Researcher: This site asks a binder to cover aromatic and aliphatic side chains while also satisfying a histidine, charged residues and exposed backbone. It lies on a PPOX class F420-dependent oxidoreductase from Chloroflexota, and the binder is a nanobody, numbered sequentially along its chain.

Target: MPLPLPEAARALLNKPAAHALVVTTNKDGSPHATLVWVEERDGAVTFNTATGRRKWFNMRRNPHILVSVQDPDAPRTYAVFEGDAVMSEEGANDQINRLSKKYTGRESYGGFNDRERRVSVRLDLSRITGMGPWIVK

Starting nanobody: QVQLVESGGALVQPGGSLRLSCAASGFTISNAVVRWYRQAPGKEREWVAGMAGFFPHRSYEDSVKGRFTISRDDARNTVYLQMNSLKPEDTAVYYCNVVRRGEYWGQGTQVTVSS

Structure prediction before any mutation:
């Protein structure tokens, strides 16, 4: 069963300018890191990507990922969420619209196109590391 | 306390340009979501442009895309809106908006585009 998300971690994820980096694994085992817009949804770490992106292929092959989130109000404080990515296209357009509003103010995401489909990613949390109140002793 | 002060609004002819400024005090804008809104007489306030802290992406409302540019100067703790190729329908009060630990608004600056 996935670990529950601590309240302090939920608060971090819901900060307007939360700085998130997703680390996935390339076919050759090397790491791939990209910035993402992030939110807490239904007690889980979630973010959005699209079909055909490097991280999408990487997560299809190996769903074990890290999502690193730095506290924008306390830069020495950060959480690293580790677990398995669960990808779904269902609700993904609604999610990227919410993230667009959160991070830019734009109600509708401006990057929709016919060559790719949006993908919502939920993290089945197995471990939290880093520094801050989300670390359980 | 967070304070936002807009300036640069003026009367200009169609096709003209203006640069709006929003000076912030009480916090550092580099860690915030910064936006521009506008409100024409008798209309609802509408979103114009936005950017978030460390992210390089800048977003624009469709009718201003290619004409307006949001930017910021971290050393001056100031957000800008460069407005080119102005049209009469751009006439509005322009508001700076900042979201960090709360949501804050400036007082607005009037832009009037008229021949």
């Amino acid at each position: 069963m996935p670990l529950p998300l601590p309240e302090a971690a939920r608060a971090l994820l819901n900060k307007p300018a939360a700085h998130a980096l997703v680390v996935t694994t390339n076919k050759d085992g090397s790491p791939h890191a990209t910035l993402v817009w992030v939110e807490e949804r239904d007690g889980a770490v979630t973010f959005n990507t699209a079909t055909g992106r490097r991280k999408w292929f990487n997560m299809r092959r190996n769903p074990h990922i890290l999502v690193s989130v730095q506290d924008p109000d306390a830069p020495r404080t950060y959480a690293v969420f580790e677990g398995d990515a669960v990808m779904s296209e269902e609700g993904a357009n609604d999610q990227i619209n919410r993230l667009s509003k959160k991070y830019t103010g734009r109600e509708s995401y401006g990057g929709f196109n016919d060559r790719e489909r949006r993908v919502s990613v939920r993290l089945d949390l197995s471990r939290i590391t880093g520094m801050g109140p989300w670390i359980v002793k | 306390q967070v304070q936002l002060v807009e300036s640069g609004g003026a009367l200009v002819q169609p096709g003209g340009s203006l640069r709006l400024s929003c000076a912030a005090s009480g916090f550092t804008i580099s860690n915030a979501v910064v936006r521009w809104y506008r409100q024409a007489p008798g209309k609802e306030r509408e979103w114009v442009a936005g950017m978030a802290g460390f992210f390089p992406h800048r977003s624009y409302e469709d009718s201003v895309k290619g004409r307006f540019t949001i930017s910021r100067d971290d050393a001056r703790n100031t957000v800008y809106l460069q407005m080119n190729s102005l049209k009469p329908e751009d006439t509005a009060v322009y508001y700076c908006n900042v979201v960090r630990r709360g949501e804050y608004w400036g007082q607005g600056t009037q832009v009037t585009v008229s021949s």

Modeller: All structures and outcomes here are computed, with no experimental check. Initially, the nanobody's CDR2 phenylalanines lie against a patch that includes target His19, Leu35 and Trp37. CDR1 and the framework meet the stretch from target Lys101 to Arg106, while CDR3 reaches target Pro16 and Asp73.

Researcher: If we introduce Val33Ile+Phe55Leu, should we expect the binder to improve?

Modeller: No, expect a large decline. In the parent, CDR1 Val33 touches target Pro16 and Tyr103, and CDR2 Phe55 covers target Leu35, Val36, Trp37 and Tyr103. The mutant cannot be placed reliably, so contacts cannot separate the two changes. The starting design stays the parent.

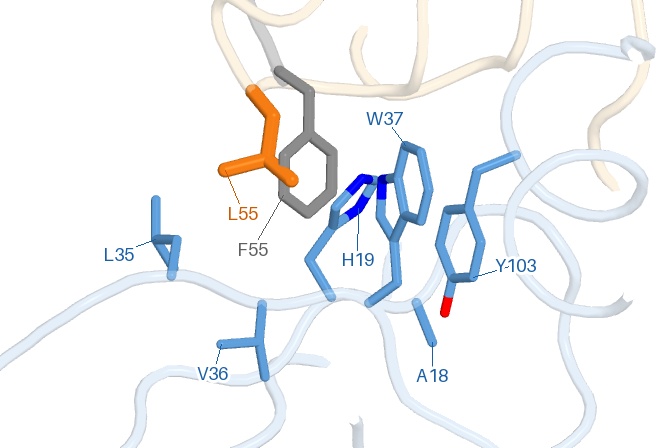
Phe55Leu near target Leu35, Trp37 and Tyr103, with the old side chain gray, the new one orange and target residues blue. Only one of the repeated predictions is pictured each time, with dashes for its possible hydrogen bonds; the text counts only contacts that most of the models share.

Researcher: What happens to affinity with Ala52Asp+His57Phe?

Modeller: Predicted affinity rises, and both CDR2 changes carry forward. Ala52 rests against target Tyr103, whereas Asp52 hydrogen bonds to target His19 and Trp37, whose ring NH groups suit a carboxylate. Phe57 also meets that tryptophan, where His57 has no lasting contact. Either change could contribute.

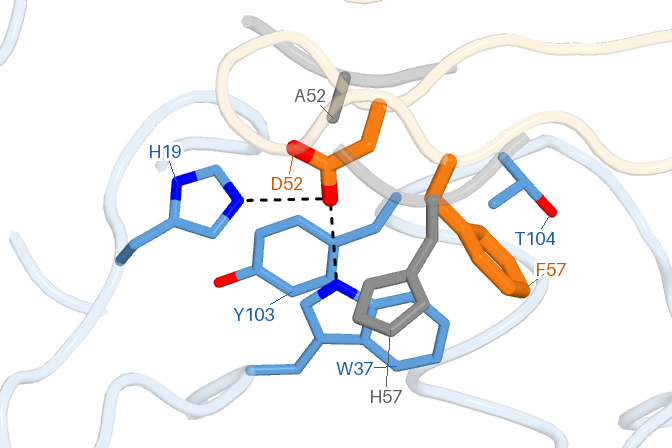
Ala52Asp+His57Phe beside target His19, Trp37, Tyr103 and Thr104.

Researcher: Does the Phe55Leu mutant bind less or more avidly than this parent?

Modeller: More avidly, by prediction, so it becomes the parent. Leu55 keeps the contacts with target His19 and Leu35 but gives up Trp37. A smaller hydrophobic group may fit better now that binder Asp52 and Phe57 engage that tryptophan.

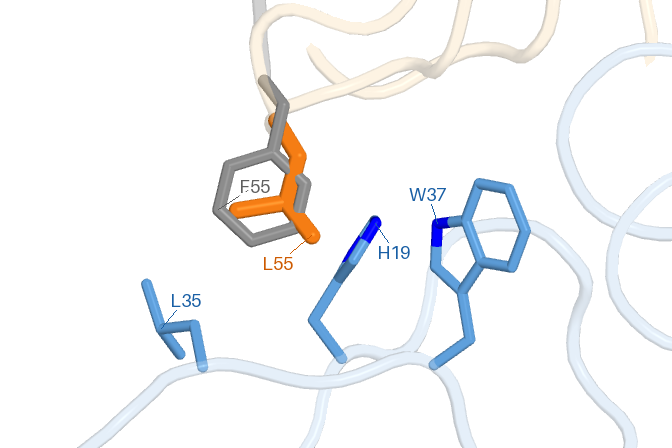
Phe55Leu with target His19, Leu35 and Trp37.

Researcher: Is Val33Asp+Arg101Lys favourable for binding?

Modeller: It is predicted to be neutral, and the parent stays. Asp33 keeps target Tyr103 but loses Pro16 and Thr104, while CDR3 Lys101 lies against target Asp73 as arginine does. New contacts, including a hydrogen bond from binder Ser59 to target Arg106, may offset the lost packing.

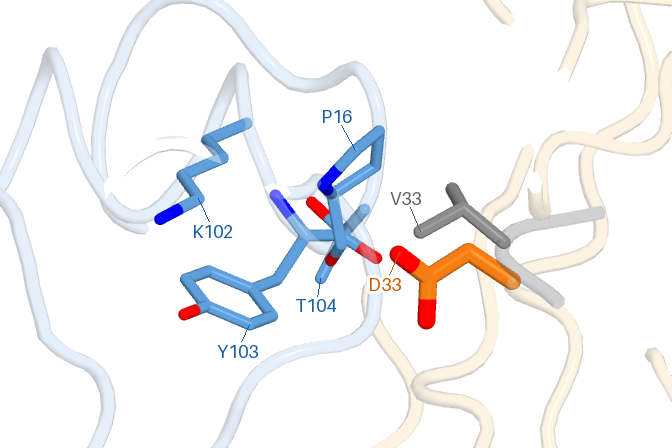
Val33Asp among target Pro16, Lys102, Tyr103 and Thr104.

Researcher: Tell me what Leu55Phe+Phe57Asp does to affinity.

Modeller: It lowers predicted affinity. Phe55 regains target Trp37, but Asp57 loses its predecessor's hold on that ring. Restoring phenylalanine undoes an earlier gain, so the aspartate's share is uncertain.

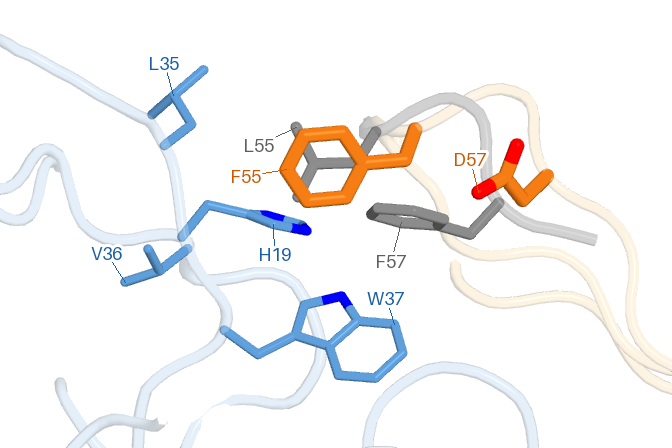
Leu55Phe+Phe57Asp near target His19, Leu35, Val36 and Trp37.

Researcher: Should we expect improvement from Asp52Gly+Val99Pro?

Modeller: No, expect a steep decline, with no dependable binding arrangement. Glycine cannot supply Asp52's hydrogen bonds to target His19 and Trp37. Proline replaces a valine resting on target Pro16 and may distort CDR3. Either could be damaging.

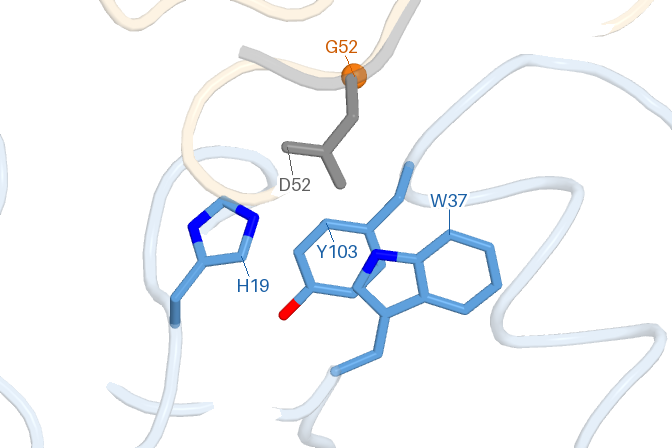
Asp52Gly laid onto the parent's pose, with target His19, Trp37 and Tyr103.

Researcher: What happens to affinity when Arg101Ser is introduced?

Modeller: Computed affinity holds steady, and the parent keeps arginine. Both side chains touch target Asp73, suggesting that a positive charge here is dispensable despite the acidic neighbour.

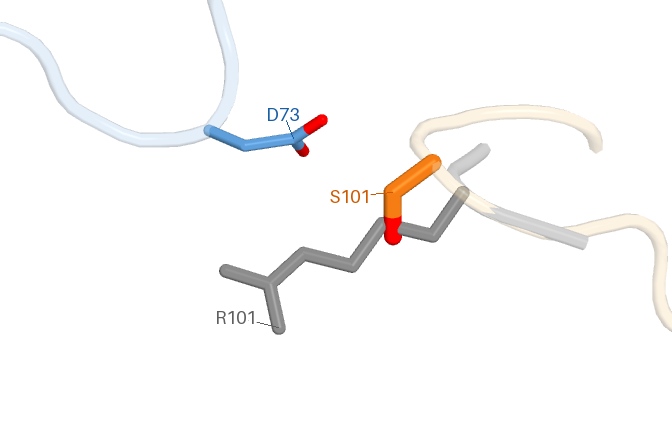
Arg101Ser beside target Asp73.

Researcher: Does the Ser59Gly mutant bind more or less avidly?

Modeller: Less avidly, as modelled. Ser59, at the end of CDR2, sits against target Thr104 and Arg106, and glycine maintains neither contact. Losing even this small side chain appears costly, though added backbone flexibility could also matter.

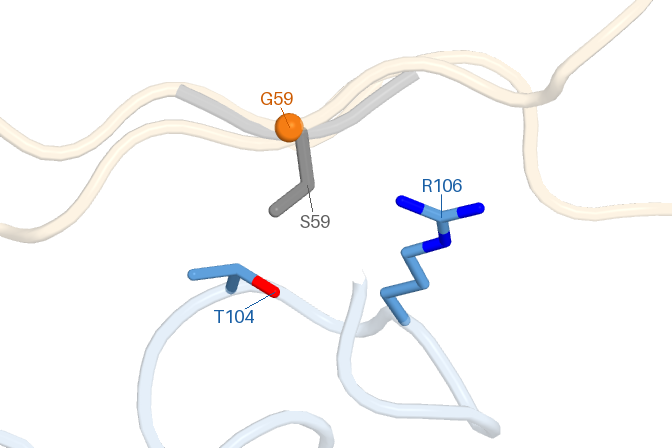
Ser59Gly with target Thr104 and Arg106.

Researcher: Would Ser59Arg+Val99Pro+Arg101Tyr be favourable?

Modeller: No, it is predicted to be strongly unfavourable. Arg59 still touches target Thr104 and Arg106, but Pro99 loses target Pro16 and Tyr101 loses target Asp73. That points toward disrupted CDR3 packing, although no single change is isolated.

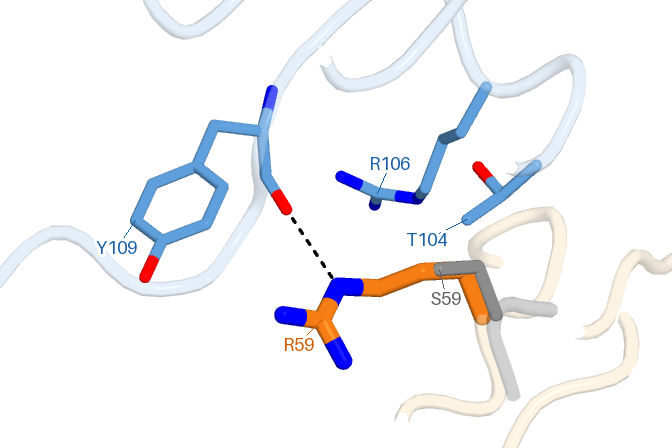
Ser59Arg near target Thr104, Arg106 and Tyr109.

Researcher: Tell me what Asp52Arg does to affinity.

Modeller: It lowers expected affinity sharply, and the mutant finds no convincing placement. A short acceptor, hydrogen bonded to target His19 and Trp37, becomes a long, positive donor. Both size and chemistry are probably mismatched, and here one change alone accounts for the loss.

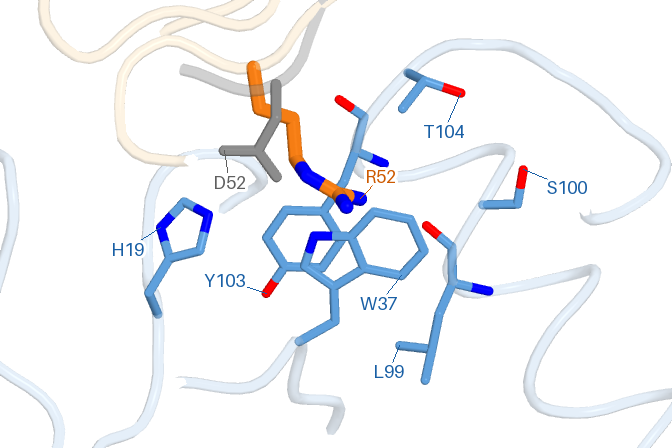
Asp52Arg laid onto the parent's pose, near target His19, Trp37 and Tyr103.

Researcher: If we introduce Phe54Tyr+Leu55Phe, should the binder improve?

Modeller: No, expect a decline. In CDR2, Phe54 touches target His19 and Leu35, while Tyr54 keeps only the histidine. Phe55 again adds target Trp37 without the design benefiting. Since leucine is already preferred at 55, the tyrosine's own effect is unclear.

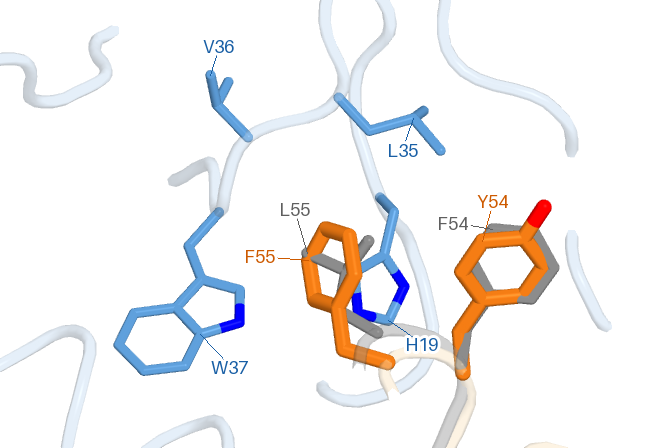
Phe54Tyr+Leu55Phe with target His19, Leu35, Val36 and Trp37.

Researcher: What happens to affinity with Val33Ala+Phe54Leu+Phe57His?

Modeller: Modelled affinity rises, and all three changes enter the parent. Ala33 gives up target Pro16 and Thr104 and only grazes Tyr103. Leu54 retains target His19 and Leu35, and His57 just brushes target Trp37. These thinner contacts do not explain the gain, but Phe57 is evidently not essential.

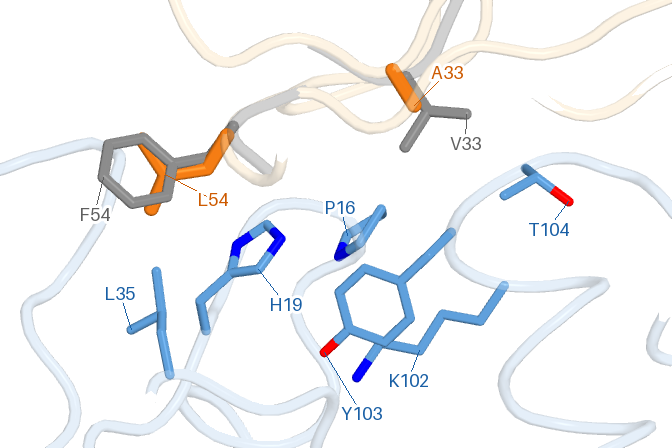
Val33Ala+Phe54Leu near target Pro16, His19, Leu35 and Tyr103.

Researcher: Does Asp52Phe+Leu55Phe+His57Lys bind less or more avidly than that parent?

Modeller: Far less avidly, by prediction, with no trustworthy pose. Phe52 cannot reproduce the hydrogen bonds to target His19 and Trp37, Phe55 adds bulk by target Leu35, and Lys57 puts charge where histidine skims the tryptophan. Losing aspartate is a plausible main cause, given the other substitutions at 52.

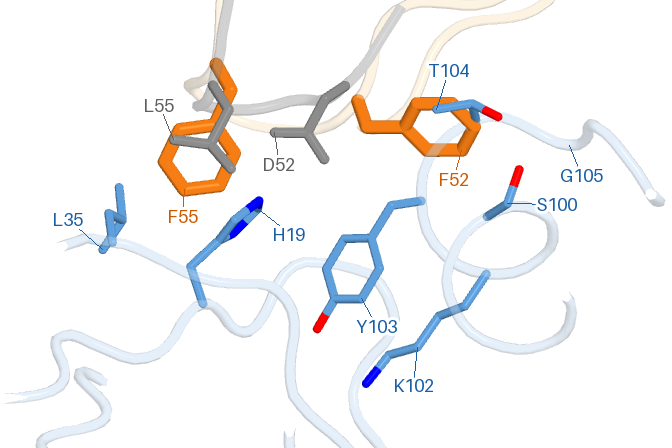
Asp52Phe+Leu55Phe laid onto the parent's pose, near target His19, Leu35 and Tyr103.

Researcher: Is Ser59Trp+Arg101Lys favourable for binding?

Modeller: Yes, it is predicted to be favourable, and both changes are kept. Ser59 by now scarcely reaches target Thr104 and Arg106, whereas Trp59 spreads across target Thr104, Tyr109, Gly110 and Gly111. Glycines leave backbone accessible to a broad, flat ring. The backbone of binder Tyr60 also gains a hydrogen bond to target Arg106.

Binder Lys101 still touches target Asp73, but the salt bridges from binder positions 100 and 101 disappear. Tryptophan therefore seems the likelier contributor, though it is not tried alone.

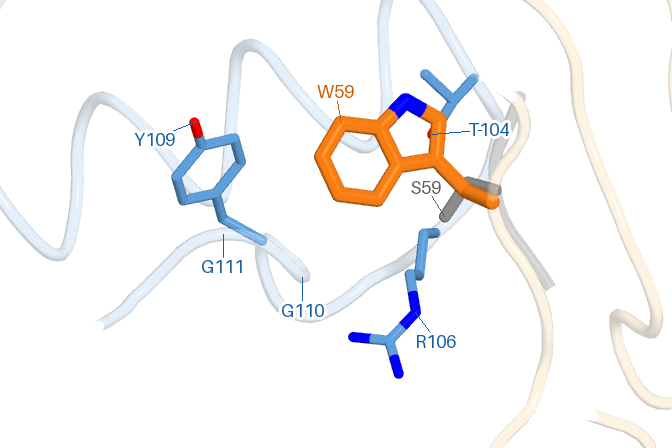
Ser59Trp with target Thr104, Arg106, Tyr109, Gly110 and Gly111.

Researcher: Tell me what Trp59Ser+Val99Ala does to affinity.

Modeller: It lowers computed affinity. Ser59 touches only target Arg106, giving up the tryptophan's wider footprint, and binder Tyr60 loses its hydrogen bond. Ala99 still meets target Pro16. Binder Asp52 recovers a hydrogen bond to target Trp37 that the parent lacks, apparently without compensating. This supports a role for Trp59, though alanine may also cost something.

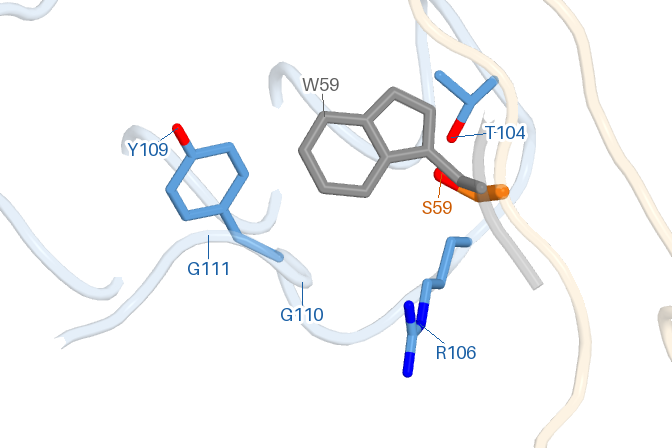
Trp59Ser beside target Thr104, Arg106, Tyr109, Gly110 and Gly111.

Researcher: Should we expect Ala33Ile+Val99Ala to improve the binder?

Modeller: No, expect a large decline. Ile33 contacts target Pro16 and Tyr103 more fully than alanine does, and Ala99 keeps target Pro16, so the contacts offer no clear explanation. Both mutants containing Ile33 fare very poorly, which may reflect crowding, but each carries another change.

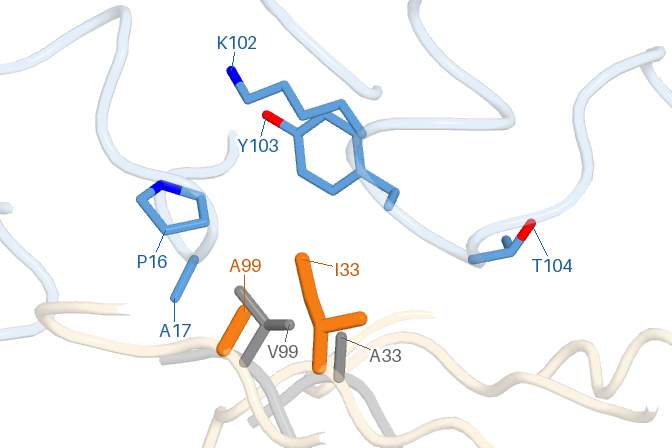
Ala33Ile+Val99Ala near target Pro16, Ala17 and Tyr103.

Researcher: Which design comes out best overall?

Modeller: The one carrying Val33Ala+Ala52Asp+Phe54Leu+Phe55Leu+Ser59Trp+Arg101Lys. It is predicted to bind far better than the start, with a confidently modelled interface.

Final nanobody: QVQLVESGGALVQPGGSLRLSCAASGFTISNAAVRWYRQAPGKEREWVAGMDGLLPHRWYEDSVKGRFTISRDDARNTVYLQMNSLKPEDTAVYYCNVVRKGEYWGQGTQVTVSS

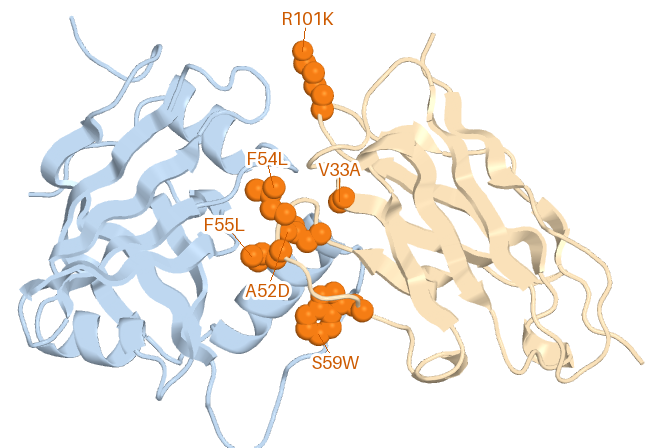
The whole final complex, with the target pale blue, the binder pale orange and side chains that differ from the start as orange spheres.

Researcher: What does this target want from a binder?

Modeller: The predictions favour a short carboxylate at binder position 52, hydrogen bonding to target His19 and sometimes Trp37. Beside it, they prefer leucine to phenylalanine at 55 and accommodate leucine at 54, both against target Leu35. At 59 they appear to favour a broad aromatic ring reaching target Tyr109 through Gly111.

Several unchanged residues support this arrangement. Binder Arg35 and Trp47 hydrogen bond to the backbone of target Lys102 and Thr104 respectively, binder Asp62 forms a salt bridge with target Arg106, and binder Val99 rests on target Pro16. Binder position 101 seems not to need a charge, and alanine suffices at 33.

The predictions argue most directly against arginine at 52, phenylalanine at 55 and glycine at 59. They also discourage glycine or phenylalanine at 52, isoleucine at 33 and proline at 99, although that evidence comes only from combined changes.